The target is a carrier domain-containing protein from a Rhodothermaceae bacterium.

Target sequence: MATTEQRFQSLLEQHLGISDPDAINSSASDLGINSVDAVSFLKEVCNEFNVNITPEDAVNLGSMRAVVDHIEAGG

Starting nanobody, numbered sequentially along the chain: QVQLVESGGGLVQAGGSLRLSCAASGIIVSDNFMAWYRQDPGKQRALVARIAIDGSTEYDDSVKGRFTISRDNAKNTVHLQMNSLKPEDTAVYYCNAISLERWEIYWGQGTQVTVSS

Folding the sequences together gives this model.
Amino acid sequence: MATTEQRFQSLLEQHLGISDPDAINSSASDLGINSVDAVSFLKEVCNEFNVNITPEDAVNLGSMRAVVDHIEAGG
Amino acid sequence: QVQLVESGGGLVQAGGSLRLSCAASGIIVSDNFMAWYRQDPGKQRALVARIAIDGSTEYDDSVKGRFTISRDNAKNTVHLQMNSLKPEDTAVYYCNAISLERWEIYWGQGTQVTVSS
Repeated sequence: MATTEQRFQSLLEQHLGISDPDAINSSASDLGINSVDAVSFLKEVCNEFNVNITPEDAVNLGSMRAVVDHIEAGG
Repeated sequence: QVQLVESGGGLVQAGGSLRLSCAASGIIVSDNFMAWYRQDPGKQRALVARIAIDGSTEYDDSVKGRFTISRDNAKNTVHLQMNSLKPEDTAVYYCNAISLERWEIYWGQGTQVTVSS
């Protein structure tokens, strides 16, 4: 019964090795995530949640928190 | 400090060609999503072409087959080759960069393209 946020946190740990529970409130650069890894991670998010989020969409949403909220609302 | 500087716009006859250039500083064009947008007076900017970090490209349907986006990594520059120009291509064209790393969108100052019949 994992929430969307919990599933997103699991992807951070699995794909990027990030286990900080507050990570979704940080920017990719603050977490040390380079551009290539950020793109790959976005692809994994889209696959996990079966959503279509472009890089432009993600930046316009403004944060990983906003991306999670977008997914919860049904994309 | 990120700067995007467009050049290559101007007046051209229908059927002609132009090559737009976007010189970037403060970011590396191969590490970011780079794009060209157009803006008509009083309207929102619309995507014309994008090149992703992996080199894959995306085009608005109205320009497919006529426009080609490319990048020159050695010069840290992005280009838009505009062929078979039509009067409806008349707009201000903007260079755009998207950094997922920084959650930032960057814009150039724009360059006017005018296509006369």

All structures and binding effects described here are computed estimates, and none has been tested by experiment.

The first step, Phe33Trp in the binder's CDR1, is predicted to be damaging relative to the starting design. Phe33 packs against target Val39 and Pro55, whereas the variant has no reliable modeled placement. The larger ring may be hard to accommodate alongside the starting loops.

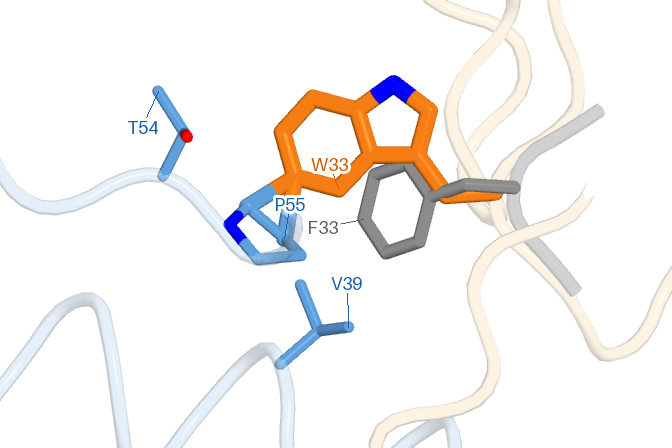
Phe33Trp near target Val39, Thr54 and Pro55, with the old side chain gray, the new one orange and target residues blue. These views use one predicted model apiece and draw its polar contacts as dashes; the text goes by what most predictions agree on, which may be fewer bonds.

With Glu101Thr in CDR3, predicted binding is weaker. Glu101 rests on target Ser29 and hydrogen-bonds to Ser35. The variant's binding mode is uncertain, so the cause is unresolved, and the starting design remains the running best.

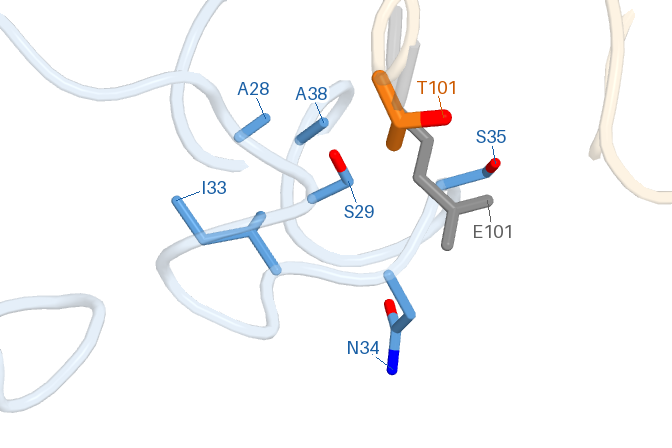
Glu101Thr beside target Ser29, Asn34 and Ser35.

The next step combines Phe33Tyr, Ala52Ser in CDR2, and Leu100Phe and Glu104Arg in CDR3, and predicted affinity is lower. Phe33 and Leu100 share target Val39 and Pro55, with Leu100 also reaching Ala38. Binder Ala52 has no consistent contact, and Glu104 only grazes target Val59. Enlarging both nonpolar residues might crowd their shared patch, but no dependable complex emerges and no single mutation can be blamed.

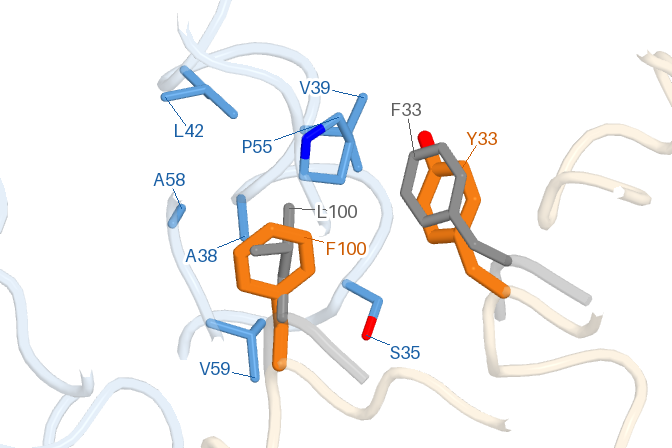
Leu100Phe and Phe33Tyr around target Ala38, Val39 and Pro55.

Together, the CDR3 mutations Ile98Leu, Glu101Thr, Trp103Gln and Ile105Arg are predicted to be advantageous, and this design becomes the running best. Leu98 keeps the isoleucine's packing on target Pro55, Glu56 and Val59. Thr101 lies against target Ala28, Ser29 and Ser35 and forms a main-chain hydrogen bond with Ser29. Gln103 retains only target Gly62 and Ser63 from the tryptophan's broader footprint, while Arg105 exchanges packing on target Val59 for a hydrogen bond to Asn60. Binder Asp31 loses its backbone bond to target Ser35. The more polar loop may suit this surface, but the credit belongs to the set, especially as Glu101Thr alone was unfavorable.

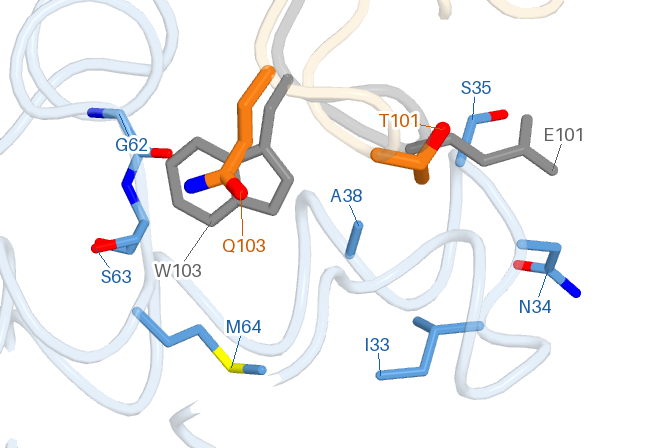
Trp103Gln and Glu101Thr with target Asn34, Ser35, Gly62 and Ser63.

Phe33Trp is then tried on this background, and predicted binding is much stronger. Trp33 covers target Val39 and Pro55, as the phenylalanine did. The backbone bond from binder Asp31 to target Ser35 returns, while binder Leu98 loses contact with target Pro55. The broader ring plausibly buries more of this nonpolar patch, and the contrast with the first step suggests that it depends on the altered CDR3. The mutation is carried forward.

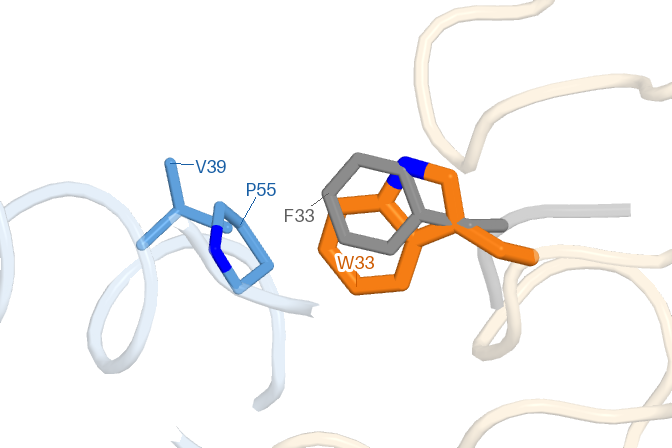
Phe33Trp at target Val39 and Pro55.

Leu98Tyr is predicted to be severely damaging. Leu98 sits against target Glu56 and Val59, and the tyrosine variant cannot be placed with confidence. A long, rigid ring may not fit where an aliphatic side chain does, and leucine stays.

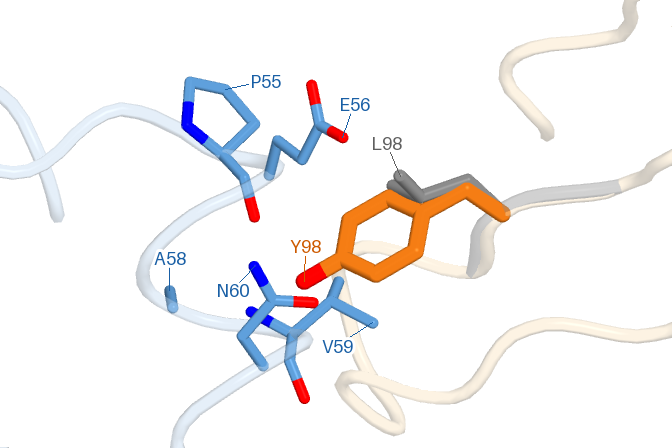
Leu98Tyr, laid onto the earlier design's pose, near target Pro55, Glu56 and Val59.

Predicted affinity is lower with Thr101Val. Both residues make main-chain hydrogen bonds with target Ala28 and Ser29 and pack against them, but valine touches Asn34 instead of Ser35. Since the side chains are nearly the same shape, the hydroxyl may suit these polar surroundings better than a methyl group, although no specific bond accounts for the difference.

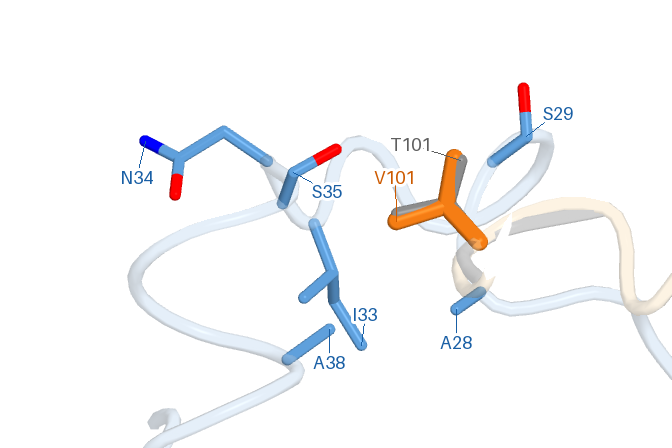
Thr101Val among target Ala28, Ser29, Asn34 and Ser35.

The reversion Gln103Trp makes predicted binding much weaker. In the running best, Gln103 now hydrogen-bonds to the backbone of target Ala58, Ser63 and Met64. Tryptophan packs in the same region and reaches Val67, but makes none of these bonds. Binder Thr101 also loses its bond and packing with target Ala28, and binder Ile53 leaves target Ser35. Exposed backbone groups here appear to favor an amide, which can both donate and accept hydrogen bonds, over nonpolar bulk.

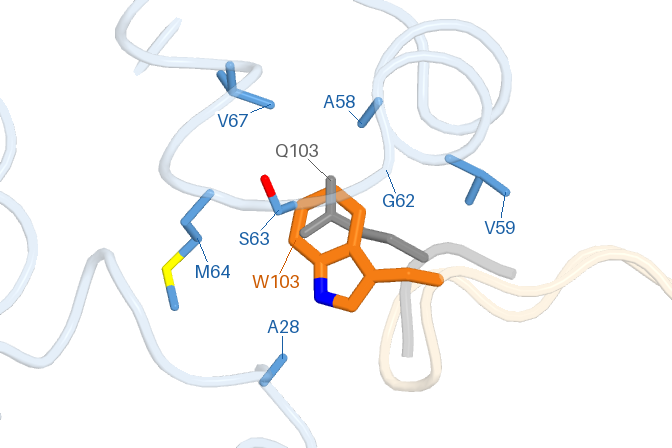
Gln103Trp near target Ala58, Ser63, Met64 and Val67.

For Ile53Tyr in CDR2, predicted affinity is higher. Ile53 contacts target Ser35 and Val36, and tyrosine extends this packing to Val39. Binder Asp31 gains packing and further hydrogen bonds with target Ser35, while binder Thr101 gives up its contact there. The ring probably covers more of the target helix and may help position CDR1. This design becomes the running best.

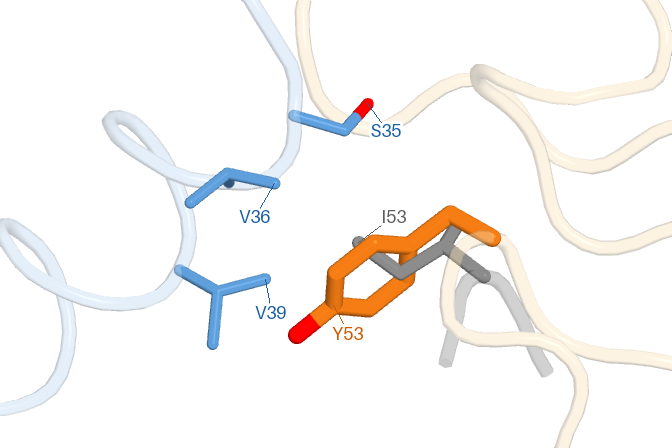
Ile53Tyr along target Ser35, Val36 and Val39.

Leu100Met is predicted to be strongly damaging. Methionine preserves the leucine's packing on target Ala38, Val39 and Pro55 and adds Leu42, so the contacts do not explain the result. The site may prefer a compact, branched side chain to a longer, more flexible one.

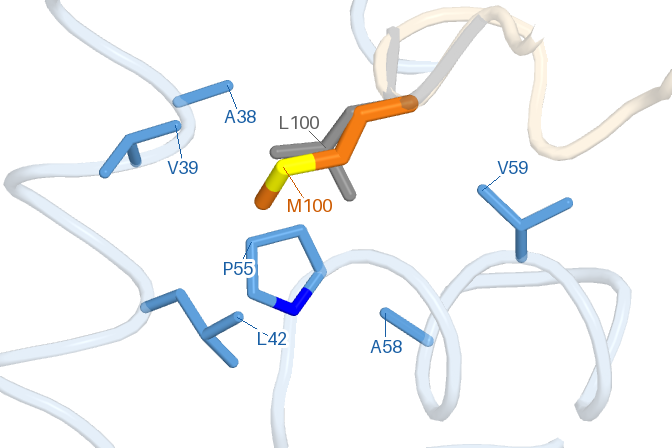
Leu100Met among target Ala38, Val39, Leu42 and Pro55.

A step restoring starting residues through Tyr53Ile, Thr101Glu, Gln103Trp and Arg105Ile gives much weaker predicted binding. No reliable complex is obtained. The mutations remove the tyrosine on the target helix, the threonine beside target Ala28 and Ser29, the backbone-binding glutamine, and an arginine that now forms a salt bridge with target Glu56 as well as its bond to Asn60. The result agrees with the earlier single changes at binder positions 53 and 103, but the contributions cannot be separated.

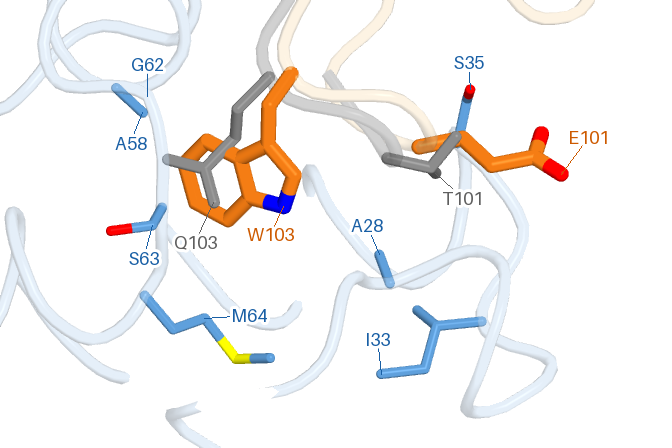
Gln103Trp and Thr101Glu near target Ala28, Ser35, Ser63 and Met64.

With Asp31Ile in CDR1, predicted affinity is far lower. Asp31 packs on target Ser35 and hydrogen-bonds to both its side chain and its backbone, whereas isoleucine keeps only the bond made by its own main chain. Binder Tyr53 also loses target Ser35, and binder Thr101 loses target Asn34. The carboxylate seems to anchor this end of the helix, a role that a hydrocarbon side chain cannot fill.

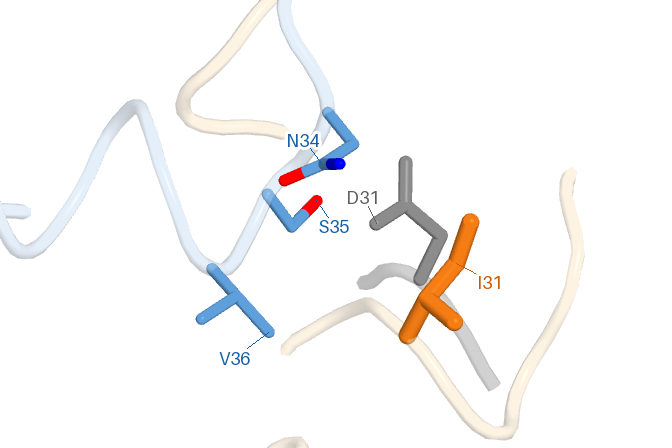
Asp31Ile beside target Asn34, Ser35 and Val36.

Predicted binding is weaker with Gln103Tyr. The ring packs on target Ala58, Gly62, Ser63 and Met64, but the glutamine's hydrogen bonds to the target backbone disappear, along with its contact with Val59. As with tryptophan, aromatic packing apparently fails to make up for those bonds.

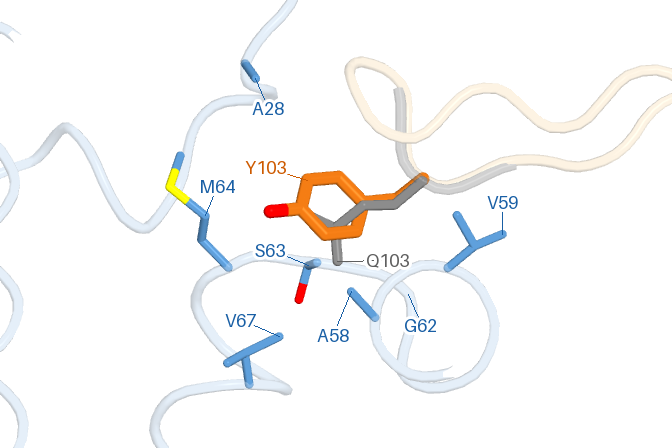
Gln103Tyr near target Ala58, Gly62, Ser63 and Met64.

The mutation Leu100Lys is predicted to be highly damaging. It places a charged, flexible residue where leucine meets target Ala38, Val39 and Pro55, and the variant has no well-defined binding mode. Burying a charge on this nonpolar patch is likely to be costly, and lysine, like methionine, lacks the leucine's branched shape.

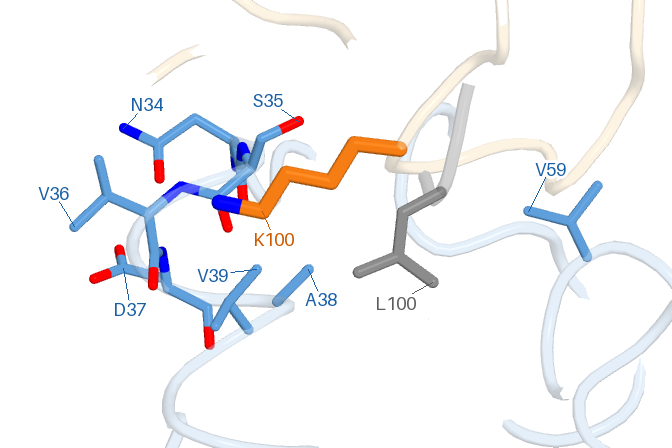
Leu100Lys, laid onto the earlier design's pose, near target Ser35, Ala38 and Val39.

When Ile28Asp in CDR1 is combined with Tyr53Ile, Leu100Phe and Arg105Ala, predicted affinity is much lower. Binder Ile28 has no consistent target contact. The other mutations shrink the side chain on target Val36 and Val39, enlarge the one on Ala38 and Pro55, and remove the partner of Glu56 and Asn60. The modeled complex is unreliable, leaving the individual effects unknown.

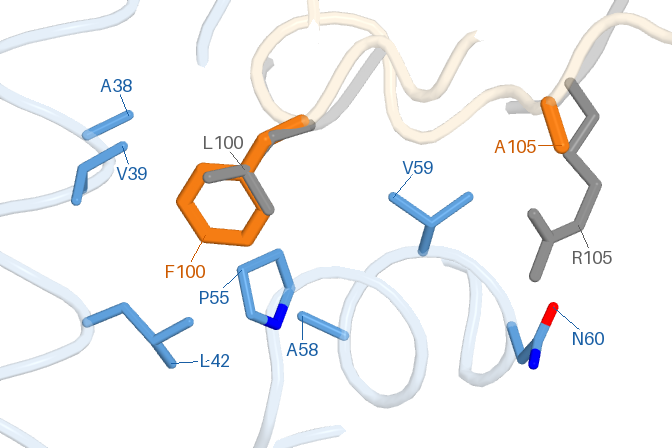
Leu100Phe and Arg105Ala with target Ala38, Val39, Pro55 and Asn60.

The set Asp31Asn, Leu98Ile, Thr101Ser and Arg105Gly also gives far weaker predicted binding. Most of these mutations are conservative, yet they neutralize the residue on target Ser35, reshape the one on Glu56 and Val59, and trim the one on Ala28 and Ser29. Glycine removes the salt-bridging side chain and may loosen CDR3. Several modest losses could add up, but the variant's placement is too uncertain to tell.

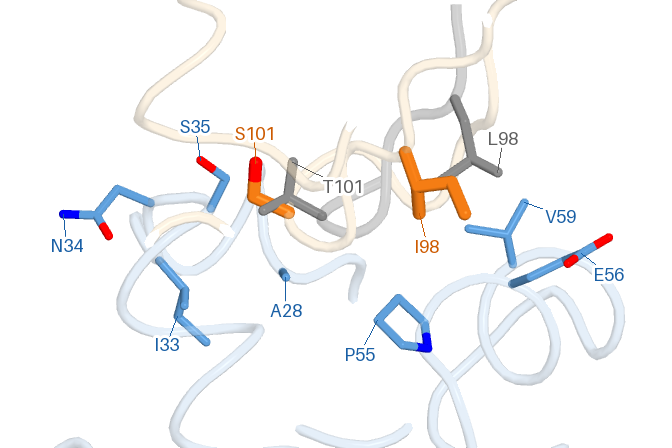
Thr101Ser and Leu98Ile near target Ala28, Ser35, Glu56 and Val59.

Arg105Tyr is predicted to be tolerated, with little change in either direction. Tyrosine gives up the salt bridge and packing with target Glu56, but still touches Val59, hydrogen-bonds to Asn60 and now packs on Asn60 too. The positive charge therefore seems dispensable when these other contacts are available. The running best keeps arginine.

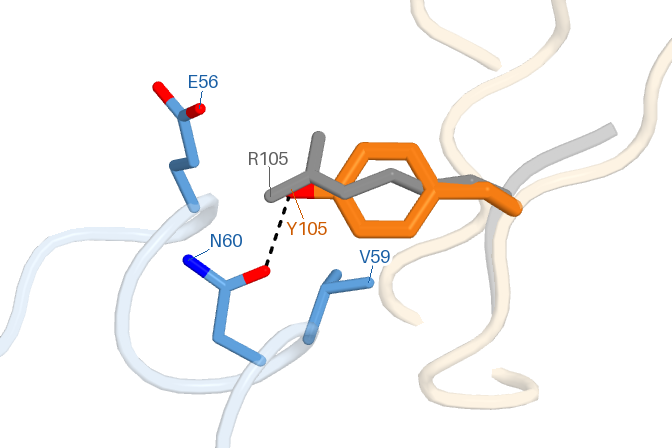
Arg105Tyr beside target Glu56, Val59 and Asn60.

Thr101Glu on its own is predicted to be very damaging. Thr101 lies against target Ala28, Ser29 and Asn34, close enough for main-chain pairing, and the glutamate variant yields no trustworthy complex. Glutamate was preferred in the starting design, so its length and charge presumably conflict with the loop arrangement adopted since.

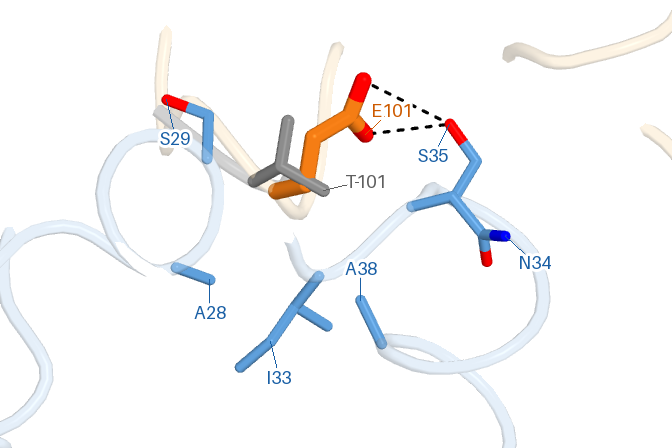
Thr101Glu among target Ala28, Ser29, Asn34 and Ser35.

With Ser99Lys in CDR3, predicted binding is much weaker. Ser99 only brushes target Val59, and the variant has no dependable placement, so direct contacts offer little explanation. Lysine might disturb the loop that presents binder Leu98 and Leu100.

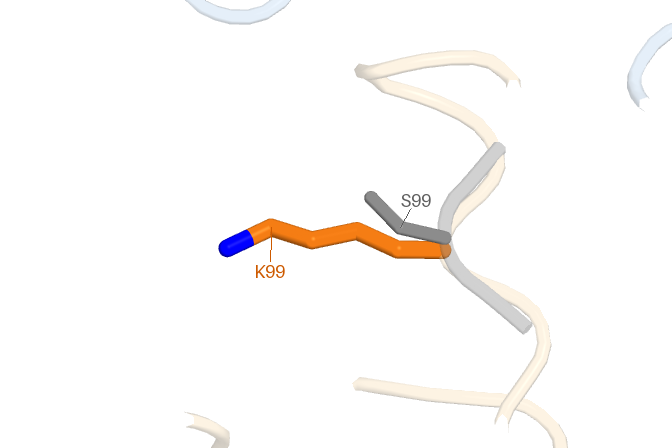
Ser99Lys, with no target residue close enough to be drawn.

The overall best design is the one reached with Ile53Tyr, and it also carries Phe33Trp, Ile98Leu, Glu101Thr, Trp103Gln and Ile105Arg. Its interface is modeled with confidence, and its predicted affinity is much higher than that of the starting nanobody.

Final sequence: QVQLVESGGGLVQAGGSLRLSCAASGIIVSDNWMAWYRQDPGKQRALVARIAYDGSTEYDDSVKGRFTISRDNAKNTVHLQMNSLKPEDTAVYYCNALSLTRQERYWGQGTQVTVSS

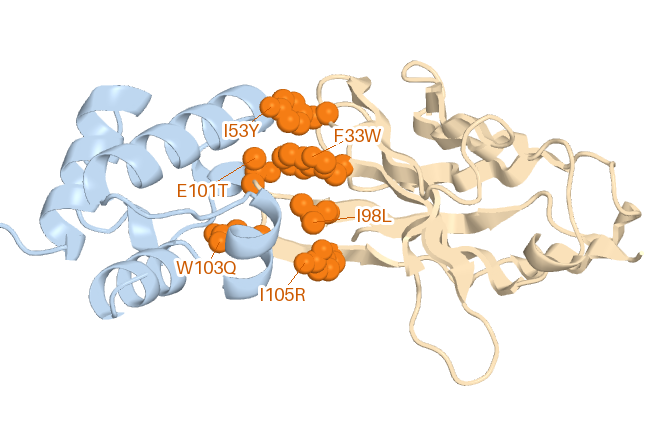
The final complex, with the target pale blue, the binder pale orange and side chains that differ from the start shown as orange spheres.

For this target, the predictions favor a fitted nonpolar center flanked by hydrogen bonds. Binder Trp33, Tyr53 and Leu100 cover the patch formed by target Val36, Ala38, Val39 and Pro55, with aromatic rings at 33 and 53 and a branched aliphatic side chain at 100. Binder Leu98 supplies similar aliphatic packing on target Glu56 and Val59. Around them, the favored binder residues are aspartate at 31 for target Ser35, threonine at 101 beside target Ala28 and Ser29, and glutamine at 103 for the backbone of target Ala58, Ser63 and Met64. Binder position 105 accepts arginine or tyrosine, each hydrogen-bonding to target Asn60.

In this setting, the predictions disfavor nonpolar replacements at binder positions 31 and 101, glutamate at 101, aromatic rings at 98 and 103, methionine at 100, and lysine at 99 or 100. These preferences are interdependent, since Trp33 and Thr101 are each unfavorable when introduced alone into the starting design and favored once CDR3 is remodeled.